# Changing a nanobody against acylneuraminate cytidylyltransferase

This site on acylneuraminate cytidylyltransferase from Pseudomonadota poses a problem of mixed chemistry. Charged side chains and exposed backbone lie next to aromatic and aliphatic groups, so a binder has to cover nonpolar surface while compensating the polar groups for the water it displaces. The binder here is a nanobody of 125 residues. All structures and effects described come from computation, and none from experiment.

Target sequence: MRIDAIVLARGGSKGIPNKNLEIVNGKPLIFWTIEQLKCCERINDIWVSSDSDEILDYSARHETQTIKRPGQLANDRASSESAWLHAVDYIEQSFQIKTNLIVAPQVTSPIRSNDDFTNAINHFLNEKADSLLSVMKLNDYFIWENKNSQFQPINYNFKNRALRQNIPHTYLENGSIYIFKTTILREHNNRLGGKITFYCMDKYKQFQIDETEDIKLCEAIMEKYQ

Starting nanobody: QVQLVESGGGSVQAGGSLRLSCAASGNTSSIYTMGWFRQGPGKEREGVASIQRNSGRTYYTDSVKGRFTISQDNAKNTIYLQMNSLKPEDTAMYFCAGAREPSRHALRPEVYNYWGRGTQVTVSS

Predicted complex (target, then binder):
Amino acid sequence: MRIDAIVLARGGSKGIPNKNLEIVNGKPLIFWTIEQLKCCERINDIWVSSDSDEILDYSARHETQTIKRPGQLANDRASSESAWLHAVDYIEQSFQIKTNLIVAPQVTSPIRSNDDFTNAINHFLNEKADSLLSVMKLNDYFIWENKNSQFQPINYNFKNRALRQNIPHTYLENGSIYIFKTTILREHNNRLGGKITFYCMDKYKQFQIDETEDIKLCEAIMEKYQ
Amino acid sequence: QVQLVESGGGSVQAGGSLRLSCAASGNTSSIYTMGWFRQGPGKEREGVASIQRNSGRTYYTDSVKGRFTISQDNAKNTIYLQMNSLKPEDTAMYFCAGAREPSRHALRPEVYNYWGRGTQVTVSS
């Protein structure tokens, strides 16, 4: 059974110019995801999909395979699923192989332990899942929504706080790690489907880099927990 | 359907050089990675060097870095191993291998599908 990692890293970005190559904790942002994937022995190969020759050149020097992504699949309107479908088609057609499991990390979630990908894969297999997302437990969070200027709770009854212990377990999808069978991606045009399972991650691993101010926060966390 | 034939083995004094060749024939379009493996007396087969045919990306085990160079001639479906500064511990049967699938584990025998019969390299002290 092949397990292939596919890293999506387009050249364009809104918040931080050239974000995937922006220096975070002394290395380009994409470095952290690539090195974490290399720690997972179960991953057969690591593929970087980008429209940017600079990102592809960097990736090739760091022991990954590269996939040149068409520009129409790398703009603000293109879905991640369209980019993963392109990558899987490229891999299967170019090498005459069948992919089975796809490990799809976000580059913008650089805070992971070296064993997170291994643990996520093991959890996926032990649960006999078809797809997986990484999450944070929200056991201690009361969640509210604003619906047409009316504020109301989602996950508890504030008028009867004595029943707080009966709040359903809730989870935050953090975007850090997705695992899915190739068949799920093809049949559903979606990273999630079939039997879905969660990989629970520590609270400090939830932070992403979207804006310049996120860099300093992530660096402080990485320095403290590495 | 794929045959790999090694040549260029022999005996040499320590510090000497040898060049191994491996010619592939048959359905060679199915081979993505080619490599050299060796098995010394009483030892397990180990990866020495490999090369991805399309990209030219190479891999080397640490004990041969700087001394051995893998190269390819895709027009001839042939790979080479230039072995310089040979040591007695390089004495082994050297095997050519071919893999159908890409893998980052390019020095592990388990990822290879096709094997040659081997050529002996003997390095005397």
């Amino acid at each position: 059974m092949r397990i292939d990692a596919i890293v999506l890293a387009r050249g364009g970005s809104k918040g931080i110019p050239n974000k995937n190559l922006e220096i975070v904790n002394g290395k380009p942002l994409i470095f952290w995801t690539i090195e974490q994937l290399k720690c997972c022995e179960r991953i057969n190969d690591i593929w970087v999909s980008s429209d940017s020759d600079e990102i592809l050149d960097y990736s090739a020097r760091h022991e990954t395979q590269t996939i040149k992504r068409p520009g129409q699949l790398a703009n603000d309107r293109a879905s991640s699923e369209s980019a993963w479908l392109h990558a899987v088609d490229y891999i299967e057609q170019s090498f005459q192989i069948k992919t089975n499991l796809i490990v799809a990390p976000q580059v913008t979630s650089p805070i992971r332990s070296n064993d997170d990908f291994t643990n996520a894969i093991n959890h996926f297999l032990n649960e006999k899942a078809d797809s997986l997302l990484s999450v944070m437990k929200l056991n201690d969070y009361f969640i509210w929504e604003n619906k047409n200027s009316q504020f109301q709770p989602i996950n508890y009854n504030f008028k009867n706080r004595a029943l707080r212990q009966n709040i359903p377990h809730t989870y935050l999808e953090n975007g850090s790690i997705y695992i899915f069978k190739t068949t799920i991606l093809r049949e559903h045009n979606n990273r999630l489907g079939g039997k879905i399972t969660f990989y629970c991650m520590d609270k400090y691993k939830q932070f992403q880099i979207d804006e310049t101010e996120d860099i300093k926060l992530c660096e402080a966390i990485m320095e403290k927990y590495q | 359907q794929v045959q790999l034939v090694e040549s260029g083995g022999g005996s040499v004094q320590a510090g000497g050089s040898l060049r191994l060749s491996c010619a592939a024939s048959g359905n060679t379009s199915s081979i993505y990675t080619m490599g050299w493996f060796r098995q010394g007396p009483g030892k397990e087969r180990e990866g020495v060097a490999s090369i991805q045919r399309n990209s030219g990306r190479t891999y080397y085990t640490d004990s041969v870095k700087g001394r051995f160079t893998i190269s390819q001639d895709n027009a001839k479906n042939t790979i080479y191993l230039q072995m310089n500064s040979l040591k007695p511990e390089d004495t082994a049967m050297y095997f050519c291998a071919g893999a159908r699938e890409p893998s980052r584990h390019a020095l592990r025998p388990e990822v290879y599908n096709y094997w040659g019969r081997g050529t002996q390299v003997t390095v005397s002290s």

Residues are numbered sequentially along each chain, without an antibody numbering scheme. At the start, most contacts come from CDR3, the nanobody's third binding loop. Its Glu101 and Arg108 form salt bridges with target Arg2 and Glu41, respectively, and its Pro102 rests against target Trp47, Phe95 and Ile97. Binder Ser103, Arg104 and His105 hydrogen-bond along the target stretch from Lys38 to Asp45. Each step is compared with the reference, meaning the best design so far.

1. The model says that asparagine in place of binder Tyr32 strengthens the interface with the target. In CDR1, the tyrosine simply leans on target Phe95. Asparagine keeps that contact and adds a hydrogen bond to the Phe95 backbone. Nearby, binder Asn54 now meets the same phenylalanine, and binder Pro102 meets target Arg2. The small amide may help both by bonding and by letting its neighbours settle closer. This design becomes the reference.

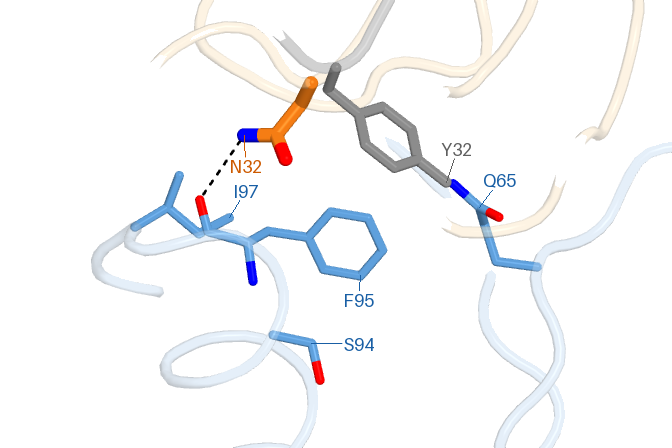
Asparagine in place of Tyr32 near target Ser94, Phe95 and Ile97, with the old side chain gray, the new one orange and target residues blue. Only one of the repeated predictions is pictured each time, with dashes for its possible hydrogen bonds; the discussion ignores those that don't recur across predictions.

2. The likely effect of asparagine in place of binder His105 is that predicted binding gets much weaker. The CDR3 histidine lies against target Glu41 and hydrogen-bonds to the backbone of target Glu41 and Ile43. Asparagine only grazes these residues, and the backbone of binder Ser103 loses its bond to target Asp45. An amide can sometimes mimic histidine's hydrogen bonding, but here it seems to lack the reach and surface of the ring. The change is dropped.

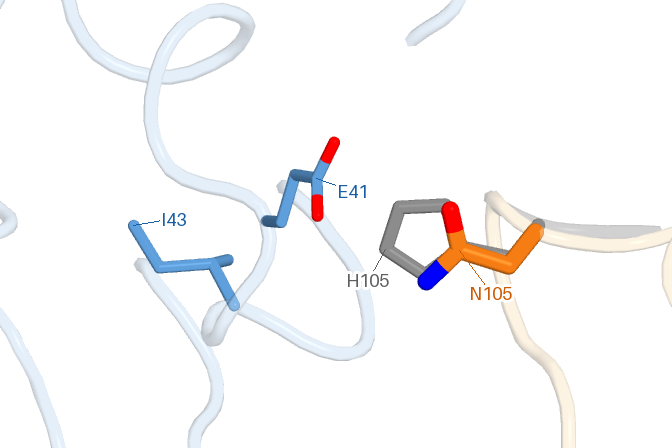
Asparagine in place of His105, with target Glu41 and Ile43.

3. A binder with tyrosine in place of Asn32, glutamate in place of Asn54 and threonine in place of Ser103 is predicted to have lower affinity than the reference. Tyr32 still touches target Phe95, but trades the backbone bond there for a bond to target Gln65. In CDR2, Glu54 gives up the contact with target Phe95 and finds no lasting partner. Thr103 keeps the bond to target Asp45 but lacks the one to target Asn44. Undoing step 1 plausibly contributes, though the effects cannot be separated here. The reference stands.

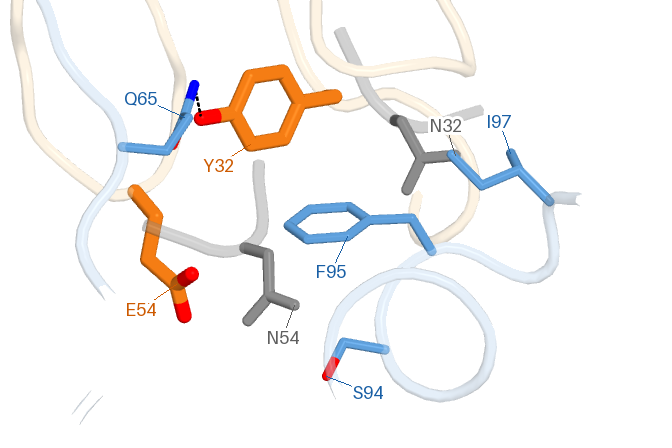
Tyrosine in place of Asn32 and glutamate in place of Asn54, with target Gln65, Ser94, Phe95 and Ile97.

4. The model says that isoleucine in place of Ser55, glutamine in place of Ser103 and tyrosine in place of Arg108 together greatly weaken the binder's interface. Position 55, in CDR2, only skims target Gln65 with either side chain. Gln103 touches target Asn44 but lacks the serine's hydrogen bonds, and Tyr108 offers target Glu41 a hydrogen bond where arginine supplied an opposite charge. The CDR3 changes look the likelier causes, although neither is tested alone. None of the changes is kept.

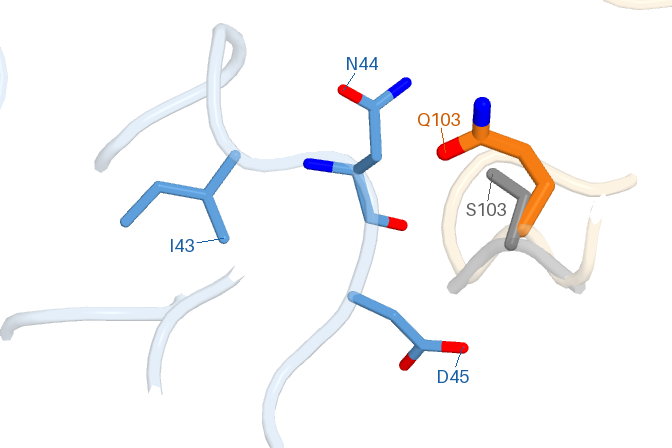
Glutamine in place of Ser103, with target Ile43, Asn44 and Asp45.

5. The expected effect of threonine in place of binder Ser103, on its own, is that binding gets neither stronger nor weaker. Threonine retains a hydroxyl, and both the bond to the target's Asn44 backbone and the bond from its own backbone to target Asp45 persist. The extra methyl group appears tolerated but unhelpful, which suggests that the loss in step 3 comes from the other changes or from the combination. Serine stays.

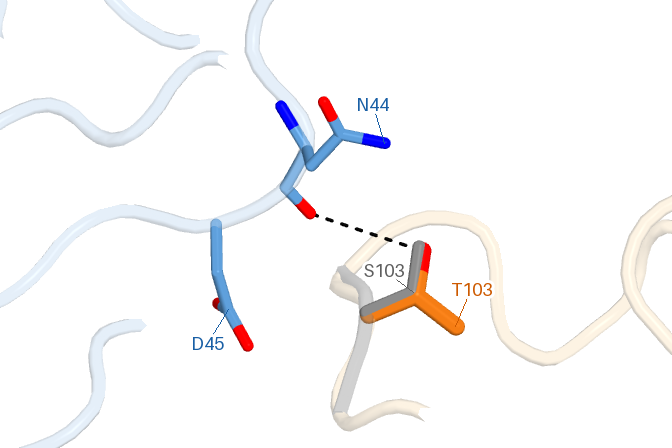
Threonine in place of Ser103, with target Asn44 and Asp45.

6. Isoleucine in place of binder Arg100, compared with the reference, is predicted to roughly preserve affinity. This CDR3 arginine only brushes target Phe95 and Ile97, and isoleucine brushes just the latter. Binder Asn54 gains a bond to the target's Ser94 backbone, while binder Pro102 loses contact with target Trp47 and binder Ser103 loses its bond to target Asp45. A nonpolar side chain probably gains little when it sits too far out to bury much surface. The reference keeps arginine.

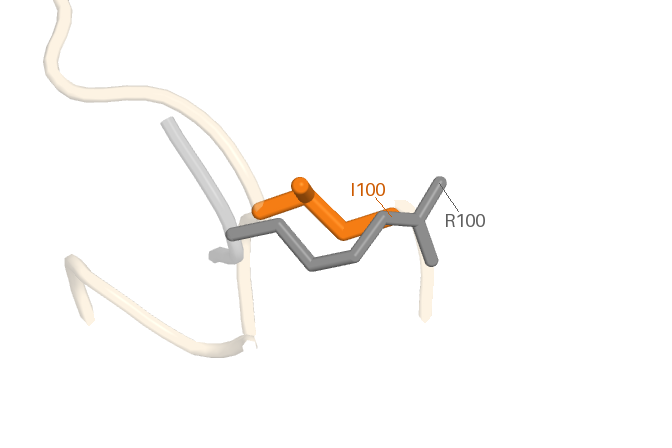
Isoleucine in place of Arg100, with no target residue near enough to be drawn.

7. The model says that glutamine in place of binder Pro102 weakens the interface sharply. Proline nestles among target Arg2, Trp47, Phe95 and Ile97. Glutamine keeps the backbone bond to Arg2 and adds a hydrogen bond to target Asp45, but packs against Ile97 alone. Binder Asn32 also loses its packing against target Phe95, and the contacts of binder Ser103 and Arg104 with target Asp45 shift. The new polar bond seems poor compensation for a compact ring against aromatic surface. Proline is retained.

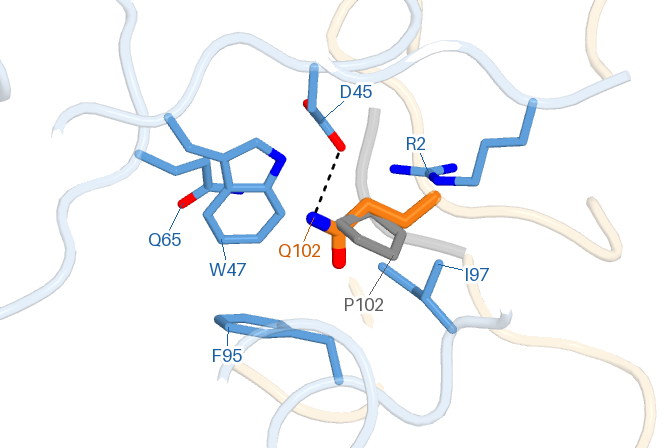
Glutamine in place of Pro102, with target Arg2, Asp45, Trp47, Phe95 and Ile97.

8. The likely effect of glutamine in place of Asn54, lysine in place of Arg57 and phenylalanine in place of His105 is that the nanobody's predicted binding gets stronger. Gln54 maintains the contact with target Phe95. Like the arginine, Lys57 in CDR2 touches target Glu63 and bonds to the target's Thr64 backbone, but it also packs against Thr64 and bonds to the backbone of target Ala60. Phe105 still lies against target Glu41, though the histidine's hydrogen bonds are gone, as is the bond from binder Ser103 to target Asp45. No single change can take the credit, but a ring at 105 may matter more than its hydrogen bonds. All three changes enter the reference.

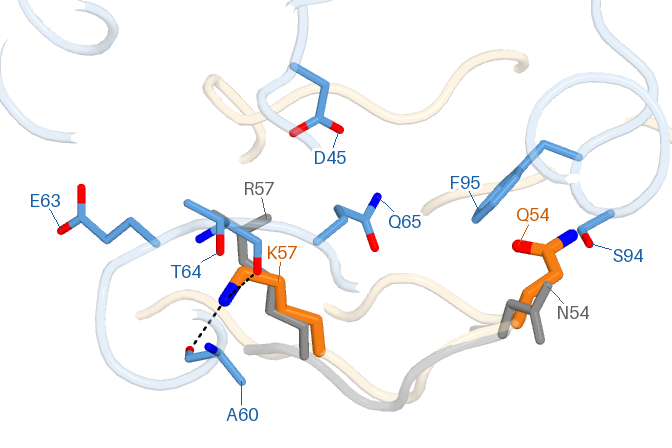
Lysine in place of Arg57 and glutamine in place of Asn54, with target Ala60, Glu63, Thr64, Ser94 and Phe95.

9. Glutamate in place of binder Arg104, compared with the reference, is predicted to reduce affinity severely. The arginine hydrogen-bonds to the backbone of target Lys38, Cys40 and Ile43, and lies along target Lys38, Asn44, Asp45 and Ile46. The variant cannot be placed reliably on the target, so its contacts are unknown. Backbone carbonyls need donors, and a shorter, negatively charged side chain presumably can neither reach nor satisfy them. Arginine stays.

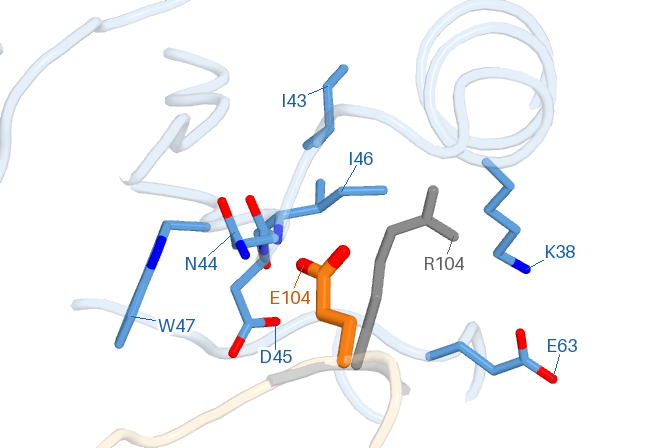
Glutamate in place of Arg104, overlaid on the reference pose near target Lys38, Ile43, Asn44, Asp45 and Ile46.

10. The model says that arginine in place of binder Gln52 strengthens the interface. The CDR2 glutamine touches target Phe95, whereas arginine forms a salt bridge with target Asp45 and rests against target Gln65. Binder Glu101 also picks up contact with target Ile97. Arginine's length and positive charge probably let it exploit a carboxylate that glutamine did not engage. The change is carried forward.

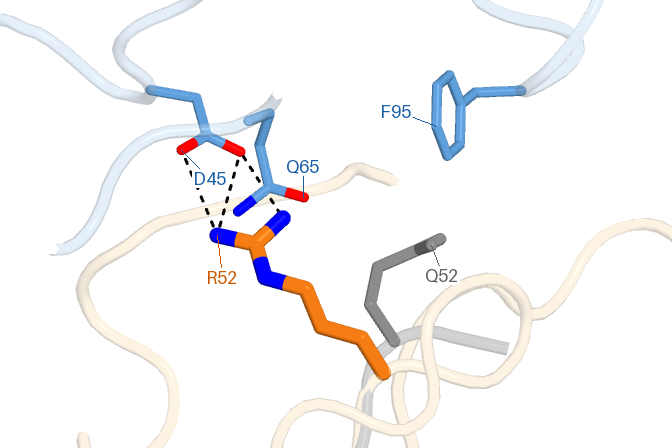
Arginine in place of Gln52, with target Asp45, Gln65 and Phe95.

11. The expected effect of alanine in place of Ser29, asparagine in place of Arg104 and tyrosine in place of Phe105 is that the nanobody binds far more weakly. In the reference, Ser29 in CDR1 hardly reaches target Gln96, Arg104 engages the target backbone, and Phe105 covers target Glu41. No dependable arrangement emerges for the variant. Given step 9, losing the arginine is a reasonable suspect, since asparagine is much shorter, but the other changes cannot be judged separately. The reference is unchanged.

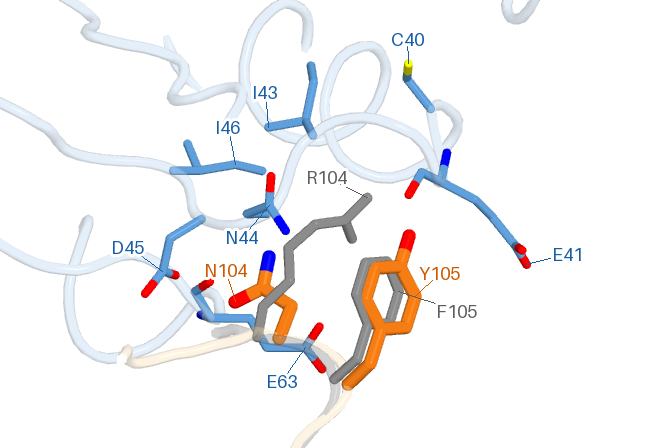
Asparagine in place of Arg104 and tyrosine in place of Phe105, overlaid on the reference pose near target Cys40, Glu41, Ile43 and Asn44.

12. Tryptophan in place of binder Pro102, compared with the reference, is predicted to reduce affinity greatly. Proline fits against target Trp47 and its neighbours, while the tryptophan variant yields no trustworthy complex from which to read contacts. An indole might seem a natural partner for aromatic residues, but it may be too bulky here, and it removes proline's restraint on the loop. The change is discarded.

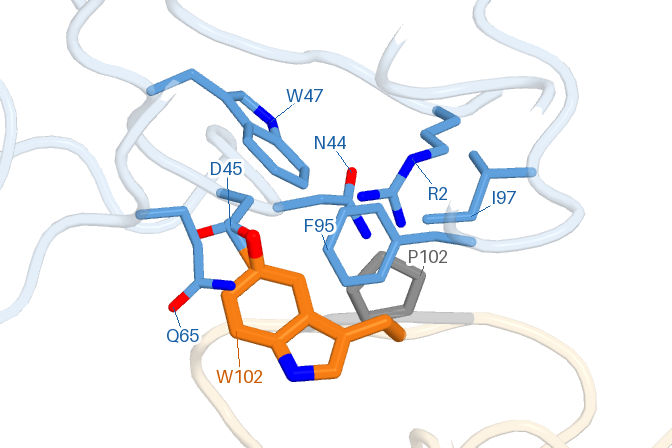
Tryptophan in place of Pro102, with target Arg2, Trp47, Phe95 and Ile97.

13. The model says that asparagine in place of binder Phe105 leaves the interface much weaker. The ring's contact with target Glu41 disappears, asparagine makes no consistent contact of its own, and binder Arg108 loses its salt bridge to the same glutamate. Together with step 2, this suggests that the position needs the broad, flat surface that histidine and phenylalanine share. Phenylalanine remains.

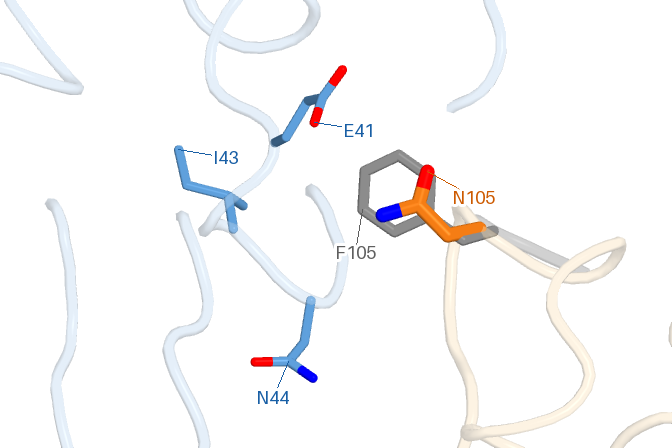
Asparagine in place of Phe105, with target Glu41, Ile43 and Asn44.

14. The likely effect of isoleucine in place of binder Pro102 is that modelled binding gets far weaker. Isoleucine keeps the backbone bond to target Arg2 and still touches target Trp47, Phe95 and Ile97, losing only the packing against Arg2. These contacts do not explain so large a drop. Since polar, aromatic and aliphatic replacements all fare badly, proline's ring may be holding CDR3 in a shape that fits the site. Proline is kept.

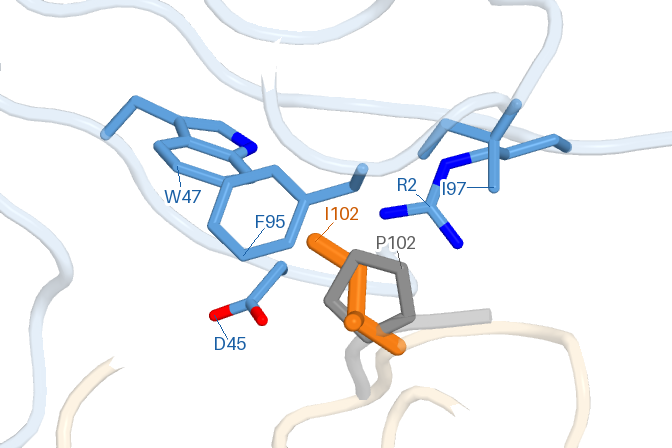
Isoleucine in place of Pro102, with target Arg2, Asp45, Trp47, Phe95 and Ile97.

The best design overall is the one from step 10, which differs from the start by Asn32, Arg52, Gln54, Lys57 and Phe105. Its interface is modelled with confidence and is predicted to be far better than the starting one.

Final nanobody: QVQLVESGGGSVQAGGSLRLSCAASGNTSSINTMGWFRQGPGKEREGVASIRRQSGKTYYTDSVKGRFTISQDNAKNTIYLQMNSLKPEDTAMYFCAGAREPSRFALRPEVYNYWGRGTQVTVSS

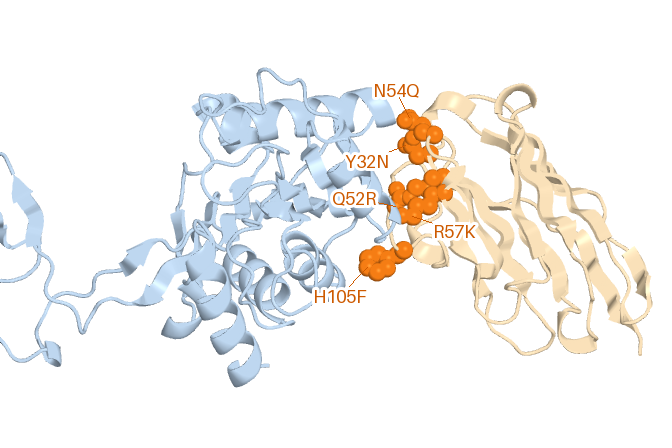
The whole final complex, with the target pale blue, the binder pale orange and the side chains that differ from the start as orange spheres.

For this target, the predictions favor a binder built around CDR3. They call for proline at 102 against target Arg2, Trp47, Phe95 and Ile97, arginine at 104 to donate hydrogen bonds to the target backbone, and a ring at 105 over target Glu41. Binder Glu101 and Arg108 flank this core with salt bridges to target Arg2 and Glu41.

In the other loops, they favor a small amide at 32 for the target's Phe95 backbone and arginine at 52 for target Asp45. Binder Gln54 and Lys57 end up bonded to the backbone of target Ser94 and Ala60, respectively, but are supported only as part of a combined change. Isoleucine at 100 and threonine at 103 are tolerated without gain. The changes to avoid, by these predictions, are replacing Pro102, even with another nonpolar residue, putting an acidic or much shorter side chain at 104, and exchanging the ring at 105 for a small amide.